# Nanobody mutations against a tail assembly chaperone

Target, a tail assembly chaperone from the Terrabacteria group (possibly one domain of it): MNKLTFDTGLKTYTINEACEVRFNPTDSTFVRRLYEAFDALEKKQDTYREEVEKLSEPEKILAFADARDAEMRGVIDGLLGDSVCSSLFGNMNVYALADGLPAWCNLMLAIFAEVDASMSKEQKLTNPRIKKYMEKYKR

Starting nanobody, numbered sequentially along the chain: QVQLQESGGGLVQPGGSLRLSCAASGDVSSINVMGWYRQSPGKQRELVATITSSGFTKHVYSVKGRFTISRENAKNAWYLQMNSLKPEDTGVYYCHAFFVSSPDSWGQGTQVTVSS

Predicted structure:
């Protein structure tokens, strides 16, 4: 049996010592999927904010939060791997705050930062969407 | 886009069971989260349970331990097993598909009536 090997540039990242994800941070297909998904989710956040403001019953507010958690987990796991959210967050709602931001935001900012750093080595491609999200969510 | 069709509703006595089915057709691979919602007369549609593409499930408190969401990938089908039904579970149950970059898709609904 003859074997060939070569470097694909796929890198393995350990996140919070809890899970491993693999991607090539200069792969434009991955980067596009990442940005498009989170741009679409960002656009939904204003609608969600308006909807929750109309709710007053605690049980309905909690059910609303459950729906948003499931949606965000579905997107993150679809982008990064099936077990990512369960490994990083367990049963914690991914919108729970850490340092003033939802926990899912902190994860995605870390990934965006790695993508940006890796692209600056190749021929930095400043993406306005990264800058917009980092400015909106910086604290 | 996907088309969703619910089935399995009906009339049942308190304490009884029903299994709802949701069949999906179209671009099923693009679905990020499937869910079941219900609407009682005069009320807004509310979440019952969700299942992500990775299989993570959530059930709202009022149905936890009684209802179970599941999926059968080979048939592009999702289910809601409803046990220990109560009159307050009465309503129209809707299958729902969430997409990150497309509008949500809803089924037509199936009636569940729990009464003596």
């Amino acid at each position: 049996m003859n074997k060939l090997t070569f470097d694909t540039g796929l890198k393995t990242y350990t996140i919070n010592e809890a899970c491993e994800v693999r991607f090539n941070p200069t792969d434009s297909t991955f980067v596009r999927r990442l940005y498009e998904a989170f741009d679409a989710l960002e656009k939904k956040q204003d609608t969600y904010r308006e909807e929750v403001e109309k709710l007053s019953e605690p049980e309905k507010i909690l059910a609303f939060a459950d729906a948003r958690d499931a949606e965000m987990r579905g997107v993150i796991d679809g982008l990064l791997g099936d077990s990512v959210c369960s490994s990083l967050f367990g049963n914690m709602n991914v919108y729970a705050l850490a340092d003033g931001l939802p926990a899912w935001c902190n994860l995605m900012l870390a990934i965006f930062a790695e993508v940006d750093a890796s692209m600056s080595k190749e021929q930095k491609l400043t993406n306005p969407r990264i800058k917009k999200y980092m400015e909106k969510y910086k604290r | 886009q996907v088309q969703l069709q619910e089935s399995g509703g009906g009339l049942v006595q308190p304490g009884g069971s029903l299994r709802l089915s949701c069949a999906a057709s179209g671009d099923v691979s693009s679905i990020n989260v499937m869910g079941w919602y219900r609407q009682s007369p005069g009320k807004q549609r509310e979440l019952v349970a969700t299942i992500t593409s990775s299989g993570f499930t959530k059930h709202v408190y009022s149905v936890k331990g009684r209802f179970t969401i599941s999926r059968e990938n080979a048939k592009n089908a999702w289910y809601l097993q409803m046990n220990s039904l109560k009159p307050e579970d009465t309503g129209v149950y809707y299958c729902h598909a969430f997409f990150v970059s497309s509008p949500d898709s809803w089924g037509q609904g199936t009636q569940v009536t729990v009464s003596s």

Every structure and binding effect described here is a computational prediction, not a measurement.

## Trial 1: V33Y + T52Y + F98Y

With V33Y + T52Y + F98Y, the binder is predicted to bind far less avidly than the starting design, which remains the baseline. Originally, binder Val33 (CDR1) rests on target Ala70, Thr52 (CDR2) on target Gly74, and Phe98 (CDR3) on target Lys44 and Glu71. The variant has no reliable docking position. Alanine and glycine let a partner come very close, so tyrosines facing them may not fit, but no single mutation can be blamed.

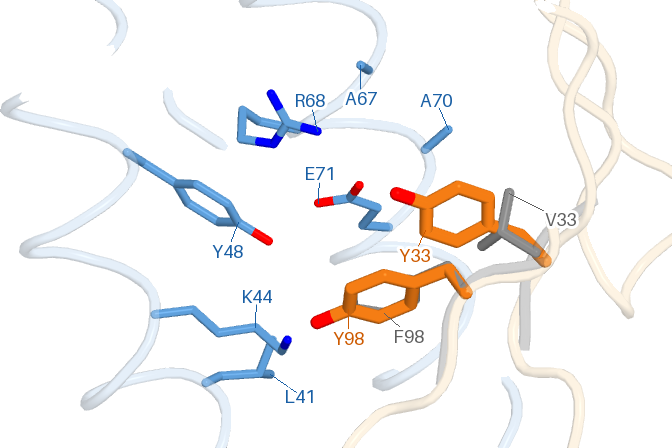
F98Y and V33Y laid onto the earlier pose near target Lys44, Ala70 and Glu71, with old side chains gray, new ones orange and target residues blue. Only one of the repeated predictions is pictured each time, with dashes for its possible hydrogen bonds; the text follows the consensus of the predictions, so the two can differ.

## Trial 2: F56N + K58Y + S102G

The F56N + K58Y + S102G variant will presumably bind on par with the baseline, and is not kept. In CDR2, Asn56 gives up the phenylalanine's contact with target Arg73 and hydrogen-bonds to target Asp77. Tyr58 replaces the lysine's salt bridges to target Asp66 and Asp69 with a hydrogen bond to Asp66. In CDR3, Gly102 gains a backbone hydrogen bond to target Lys44.

Binder Val33 also leaves target Ala70, and binder Ser54 loses its hydrogen bond to the backbone of target Asp82. Gains and losses may simply cancel.

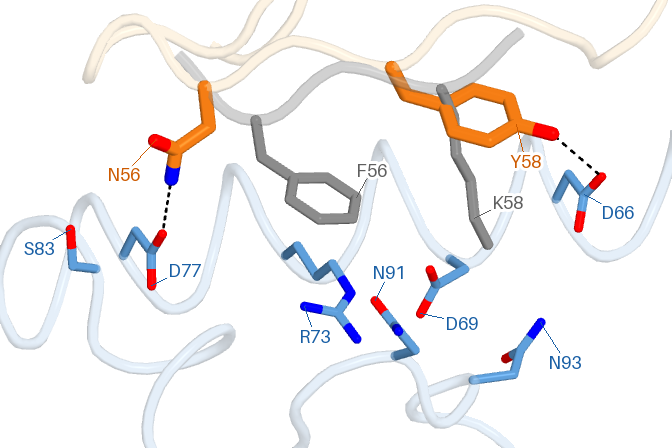
K58Y and F56N with target Asp66, Asp69, Arg73 and Asp77.

## Trial 3: F56Q

If the binder takes on F56Q, its predicted engagement with the target is preserved, and the baseline stands. Where the ring lay against target Arg73, the glutamine only grazes target Asp77, Ser83 and Ser86. The same binder Val33 and Ser54 contacts disappear as in trial 2. The contacts do not explain why this costs so little.

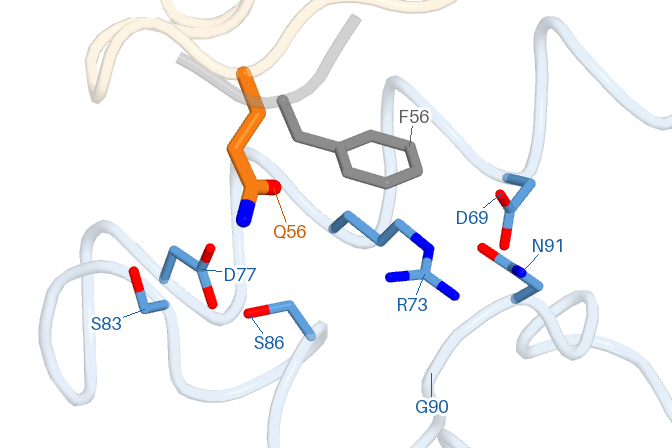
F56Q with target Arg73, Asp77, Ser83 and Ser86.

## Trial 4: S101T

With S101T, the binder is expected to bind just as before, so the serine stays. Either residue at this CDR3 position only brushes target Glu36 and Ala40. The added methyl group apparently reaches nothing useful.

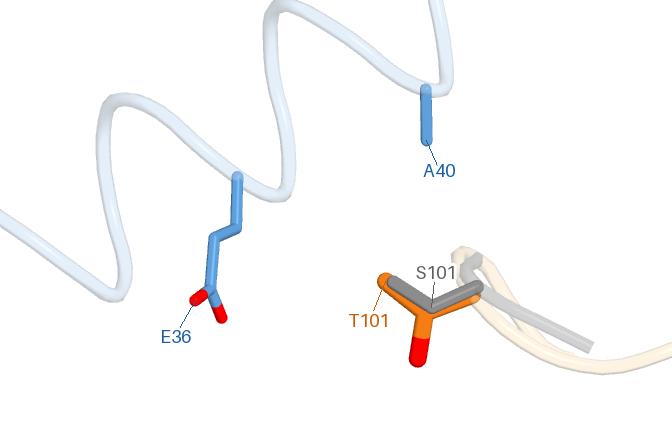
S101T with target Glu36 and Ala40.

## Trial 5: T50D

The T50D variant is predicted to show much weaker binding than the baseline, and is dropped. Binder Thr50, in CDR2, sits against target Ala70, and with aspartate the model finds no convincing complex. A carboxylate there would probably shed water with no positive partner to compensate, beside a helix that already carries target Asp66, Asp69 and Glu71.

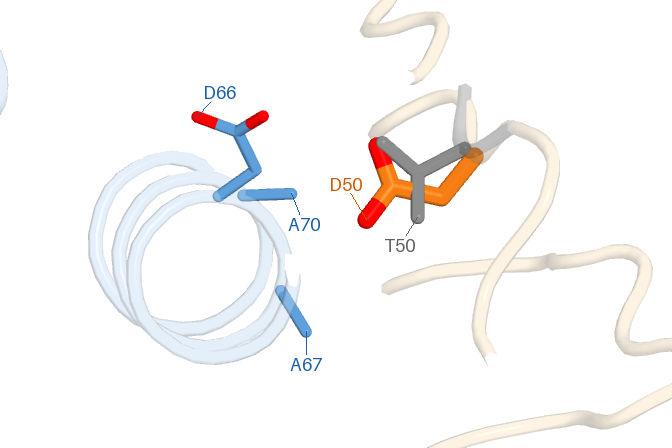
T50D laid onto the earlier pose, with target Asp66, Ala67 and Ala70.

## Trial 6: T52S

If the binder takes on T52S, its modelled engagement will likely be preserved, and the baseline is unchanged. Removing the methyl group leaves only a glancing contact with target Gly74, and binder Ser54 loses its hydrogen bond to the target Asp82 backbone. The threonine's fit against Gly74 seems to contribute little.

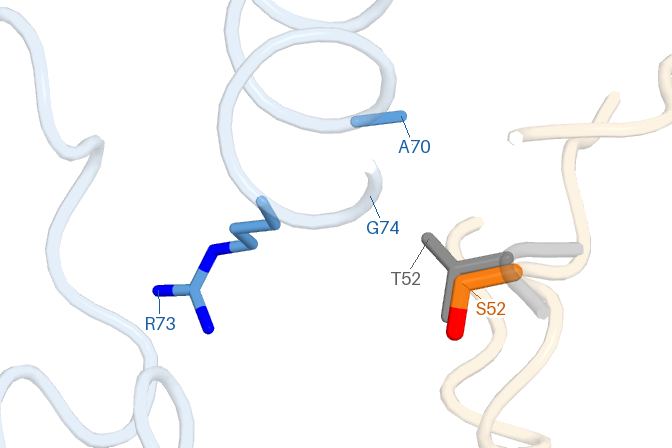
T52S with target Ala70, Arg73 and Gly74.

## Trial 7: F56Y

With F56Y, the binder is predicted to bind the target more avidly, and this becomes the baseline. The tyrosine lies against target Arg73 just as the phenylalanine does, so the contacts alone do not explain the gain. Aromatic rings pair well with arginine, and the added hydroxyl may suit the polar surroundings.

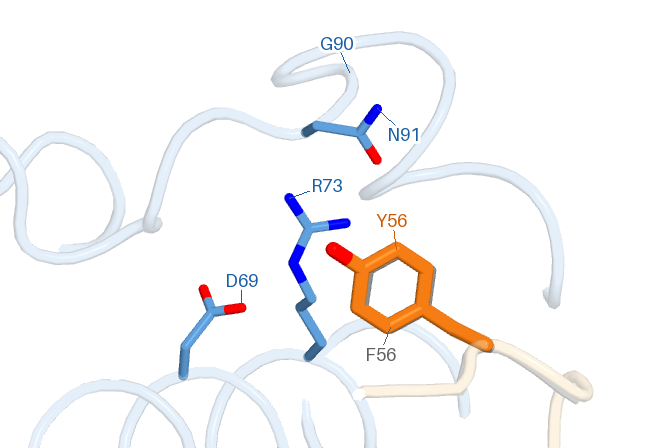
F56Y with target Asp69, Arg73, Gly90 and Asn91.

## Trial 8: T52L

The T52L variant is expected to bind more strongly than the baseline, and is carried forward. In the F56Y background, binder Thr52 touches target Ala70 and Gly74, whereas the longer leucine reaches target Arg73, whose aliphatic stem can support a nonpolar side chain.

The neighbors rearrange too. Binder Asn32 gains a hydrogen bond to the target Gly74 backbone, binder Ser53 to target Asp82, and binder Tyr56 to target Asn91. Binder Ser54 lets go of target Asp77, and binder Val33 of target Glu71. The benefit may come from this resettling as much as from the leucine's own contact.

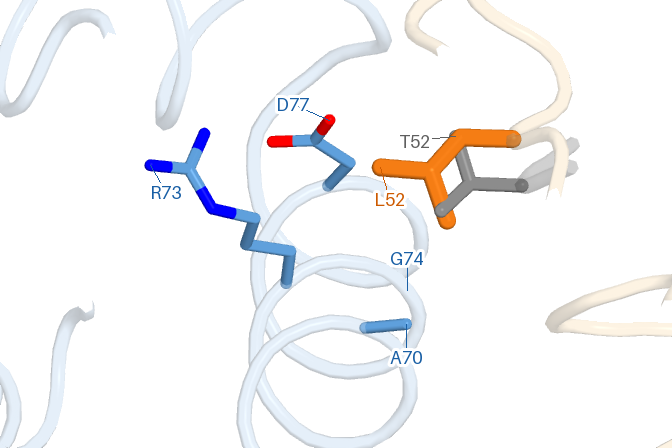
T52L with target Ala70, Arg73, Gly74 and Asp77.

## Trial 9: T50D

If the binder, now carrying Leu52 and Tyr56, takes on T50D, its predicted engagement is severely impaired, and the mutation is rejected. The threonine's contact with target Ala70 again gives way to a complex that cannot be placed with confidence. The repeat suggests a local problem that improvements nearby cannot offset.

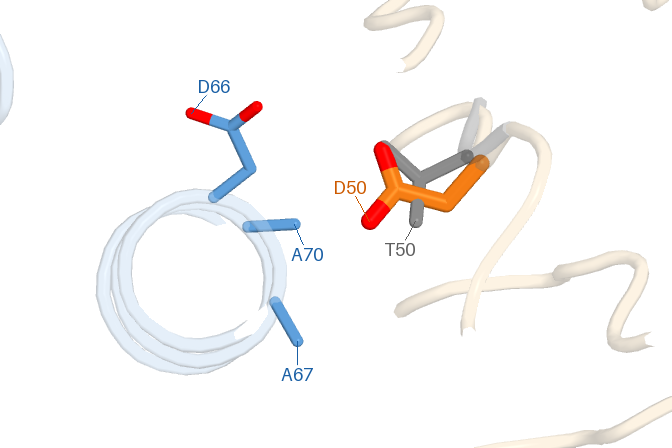
T50D laid onto the preceding baseline's pose, with target Asp66, Ala67 and Ala70.

## Trial 10: T50K + Y56L + F98K

With T50K + Y56L + F98K, the binder is expected to bind less avidly, and the baseline holds. The variant docks differently. Lys50 is only just within reach of target Leu109, where the threonine sat on target Ala70. Leu56 meets target Phe38 and Phe112 in place of Arg73 and Asn91. Lys98 has no lasting partner, whereas the phenylalanine touched target Lys44 and Glu71.

Adding positive charge against an acidic surface is evidently not enough to hold the original arrangement, though the individual effects cannot be separated.

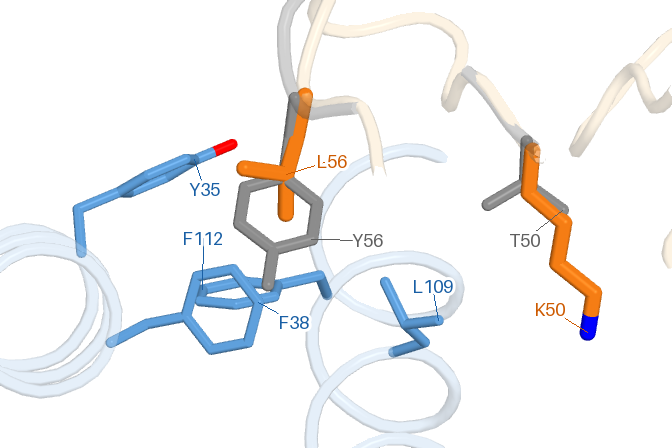
Y56L and T50K, with the old binder laid onto the new pose, near target Phe38, Leu109 and Phe112.

## Trial 11: F98I

The F98I variant is predicted to bind on par with the baseline, so Phe98 stays. Isoleucine keeps the contact with target Glu71 but loses target Lys44. Binder Val100 shifts from target Val75 to Gly78 and Leu79, binder Ser101 settles against target Glu36, and binder Asn32 loses its hydrogen bond to target Gly74. CDR3 appears able to adjust around a smaller hydrophobic residue.

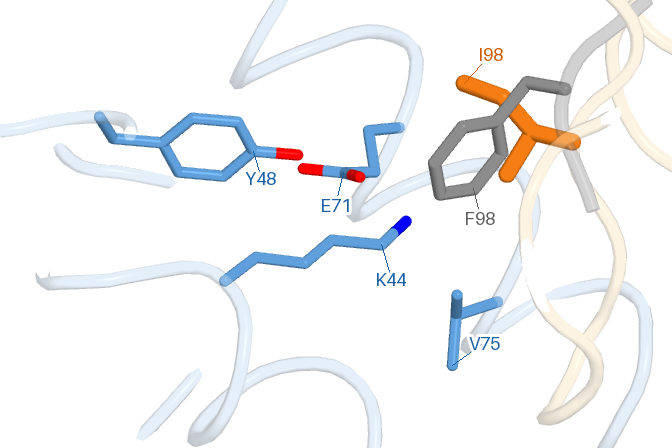
F98I with target Lys44, Tyr48, Glu71 and Val75.

## Trial 12: F99I

If the binder takes on F99I, its engagement is predicted to be enhanced, and the variant becomes the baseline. Binder Phe99 hardly reaches target Lys44, but Ile99 hydrogen-bonds to it through the backbone. The same lysine gains a hydrogen bond from the backbone of binder Ser102 and a salt bridge with binder Asp104.

Since none of these bonds uses the isoleucine side chain, its role is probably indirect. A β-branched residue may favor a CDR3 shape that gathers oxygen atoms around the lysine's positive charge.

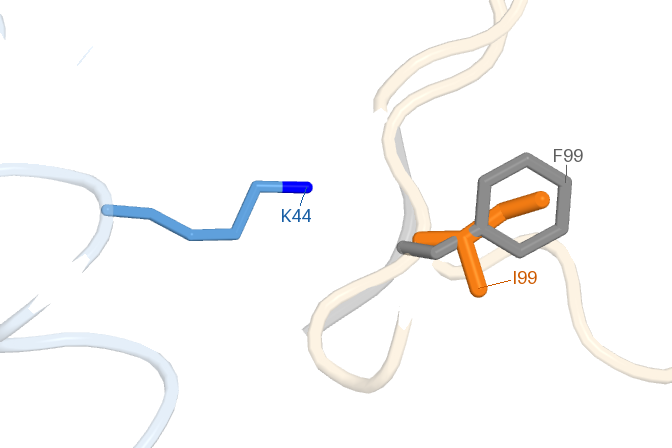
F99I with target Lys44.

## Trial 13: S53N + S54D + S101Y

With S53N + S54D + S101Y, the binder is expected to bind more avidly, and all three are carried forward. Asn53 loses the serine's hydrogen bond to target Asp82 and keeps only a faint contact. Asp54 stays against Asp82 and adds hydrogen bonds to the side chain and backbone of target Ser83, although it sits near the like charge of target Asp77. Tyr101 covers target Glu36, Ala37 and Ala40, where the serine had no consistent partner.

The new hydrogen bonds and the added packing are both plausible sources of the gain, and this trial cannot tell them apart.

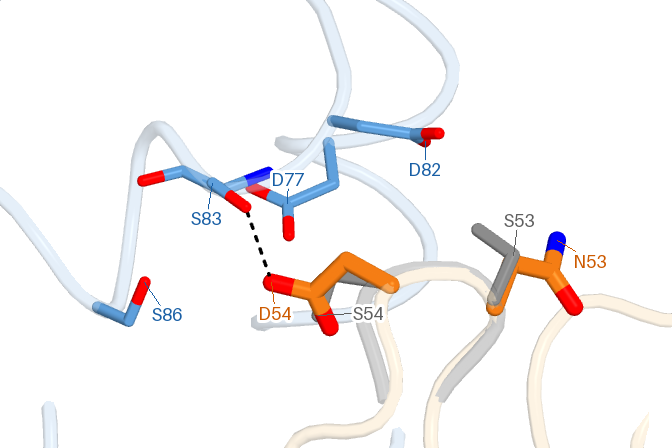
S54D and S53N with target Asp77, Asp82, Ser83 and Ser86.

## Trial 14: Y56L

The Y56L variant is predicted to show weaker binding than the baseline, so Tyr56 is retained. Leucine only skims target Arg73 and cannot hydrogen-bond to target Asn91. Binder Tyr101 also loses target Ala40, while binder Asn32 regains its hydrogen bond to the target Gly74 backbone. Tyrosine's advantage here probably lies in combining a flat ring with a polar tip, and leucine has neither.

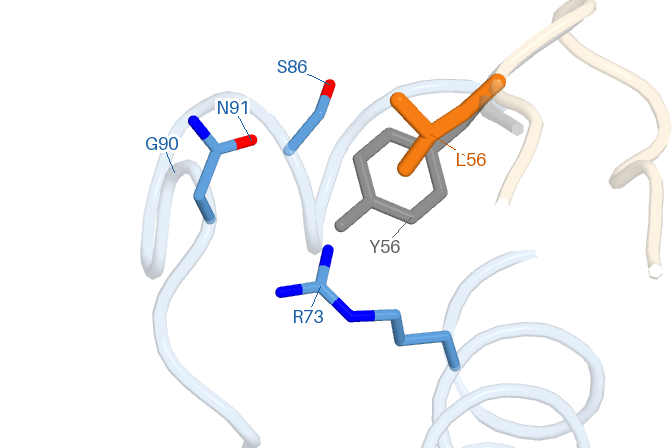
Y56L with target Arg73, Ser86, Gly90 and Asn91.

## Trial 15: V33D

If the binder takes on V33D, its computed engagement is badly impaired, and the baseline stands. Binder Val33 rests on target Ala70, and the aspartate variant yields no trustworthy docking. This echoes T50D from another loop: a negative charge facing that small nonpolar patch, next to target Glu71, is likely both poorly solvated and repelled.

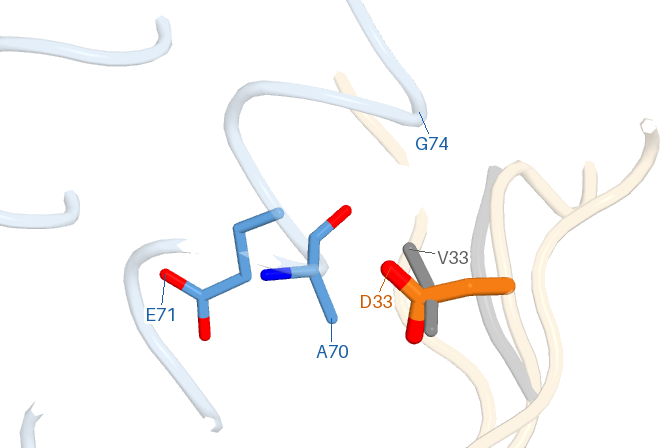
V33D laid onto the earlier pose, with target Ala70, Glu71 and Gly74.

## Trial 16: Y101S

With Y101S, the binder is expected to bind just as before, and the baseline keeps its tyrosine. The reversion removes the contacts with target Glu36, Ala37 and Ala40 and puts nothing stable in their place. That packing therefore seems dispensable, which points to S53N, S54D or both as the source of the gain in trial 13.

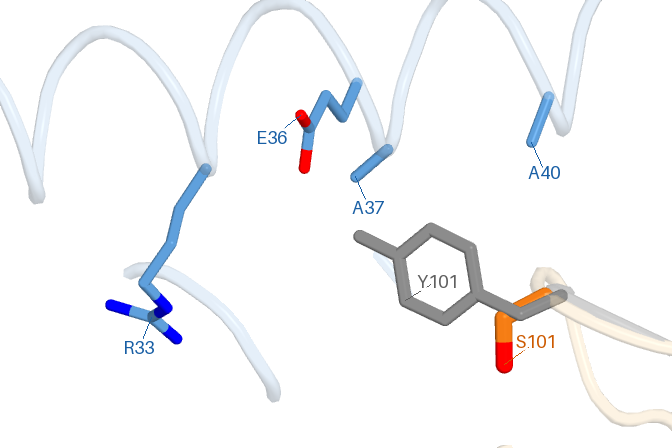
Y101S with target Arg33, Glu36, Ala37 and Ala40.

## Trial 17: P103L

The P103L variant is predicted to bind on par with the baseline, and is not adopted. Proline and leucine at this CDR3 position both lie at the fringe of target Lys44, and the only new contact is between binder Leu52 and target Ala70. The loop apparently does not depend on proline's rigidity.

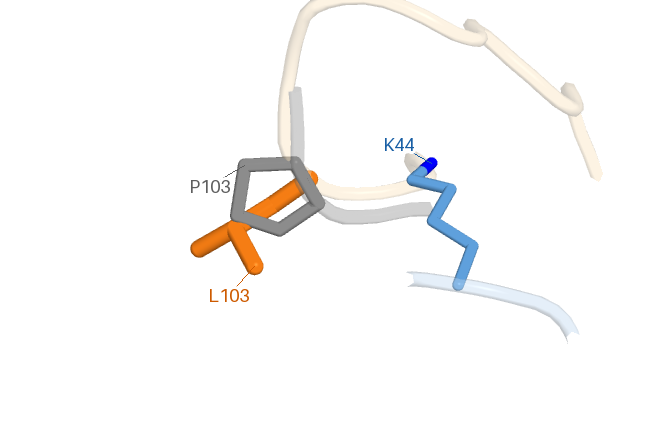
P103L with target Lys44.

## The resulting design

The best design is the one from trial 13, carrying T52L + S53N + S54D + F56Y + F99I + S101Y. It is predicted to bind far better than the starting nanobody, with a confidently modelled interface.

Final sequence: QVQLQESGGGLVQPGGSLRLSCAASGDVSSINVMGWYRQSPGKQRELVATILNDGYTKHVYSVKGRFTISRENAKNAWYLQMNSLKPEDTGVYYCHAFIVYSPDSWGQGTQVTVSS

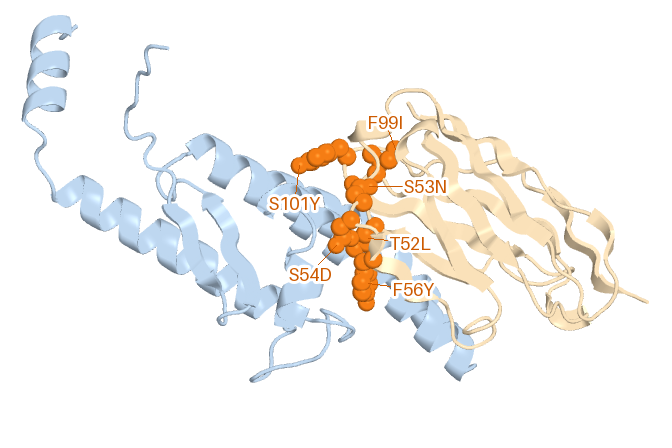
The whole final complex, with the target pale blue, the binder pale orange and side chains that differ from the start as orange spheres.

## What the predictions favor

At target Ala70, the predictions favor compact, uncharged side chains, such as binder Val33 and Thr50. Aspartate at either position is strongly disfavored. Adding several tyrosines or lysines at once also fares poorly, though those mutations were never isolated.

At target Arg73, they favor leucine at binder position 52 and tyrosine at 56, where the hydroxyl can reach target Asn91 and leucine is a poorer choice. The loop at target Asp82 and Ser83 suits the polar binder pair Asn53 and Asp54, so an acidic residue can be accommodated where it has hydrogen-bond partners.

Target Lys44 anchors CDR3 through the backbone of binder residues 99 and 102 and the charge of binder Asp104, an arrangement that appears with isoleucine at 99. Binder position 98 accepts either phenylalanine or isoleucine, while 101 and 103 are indifferent to the mutations tried.

The remaining contacts were never tested individually. Binder Lys58 pairs with target Asp66 and Asp69, binder Glu46 with target Lys60, and binder Ser62 with target Glu59. Binder Leu47, Val60 and Val100 cover target Ala67, Ala63 and Leu41, respectively. Overall, the predictions favor uncharged contact at the center of the target's helical face, with charges placed where a specific partner can meet them.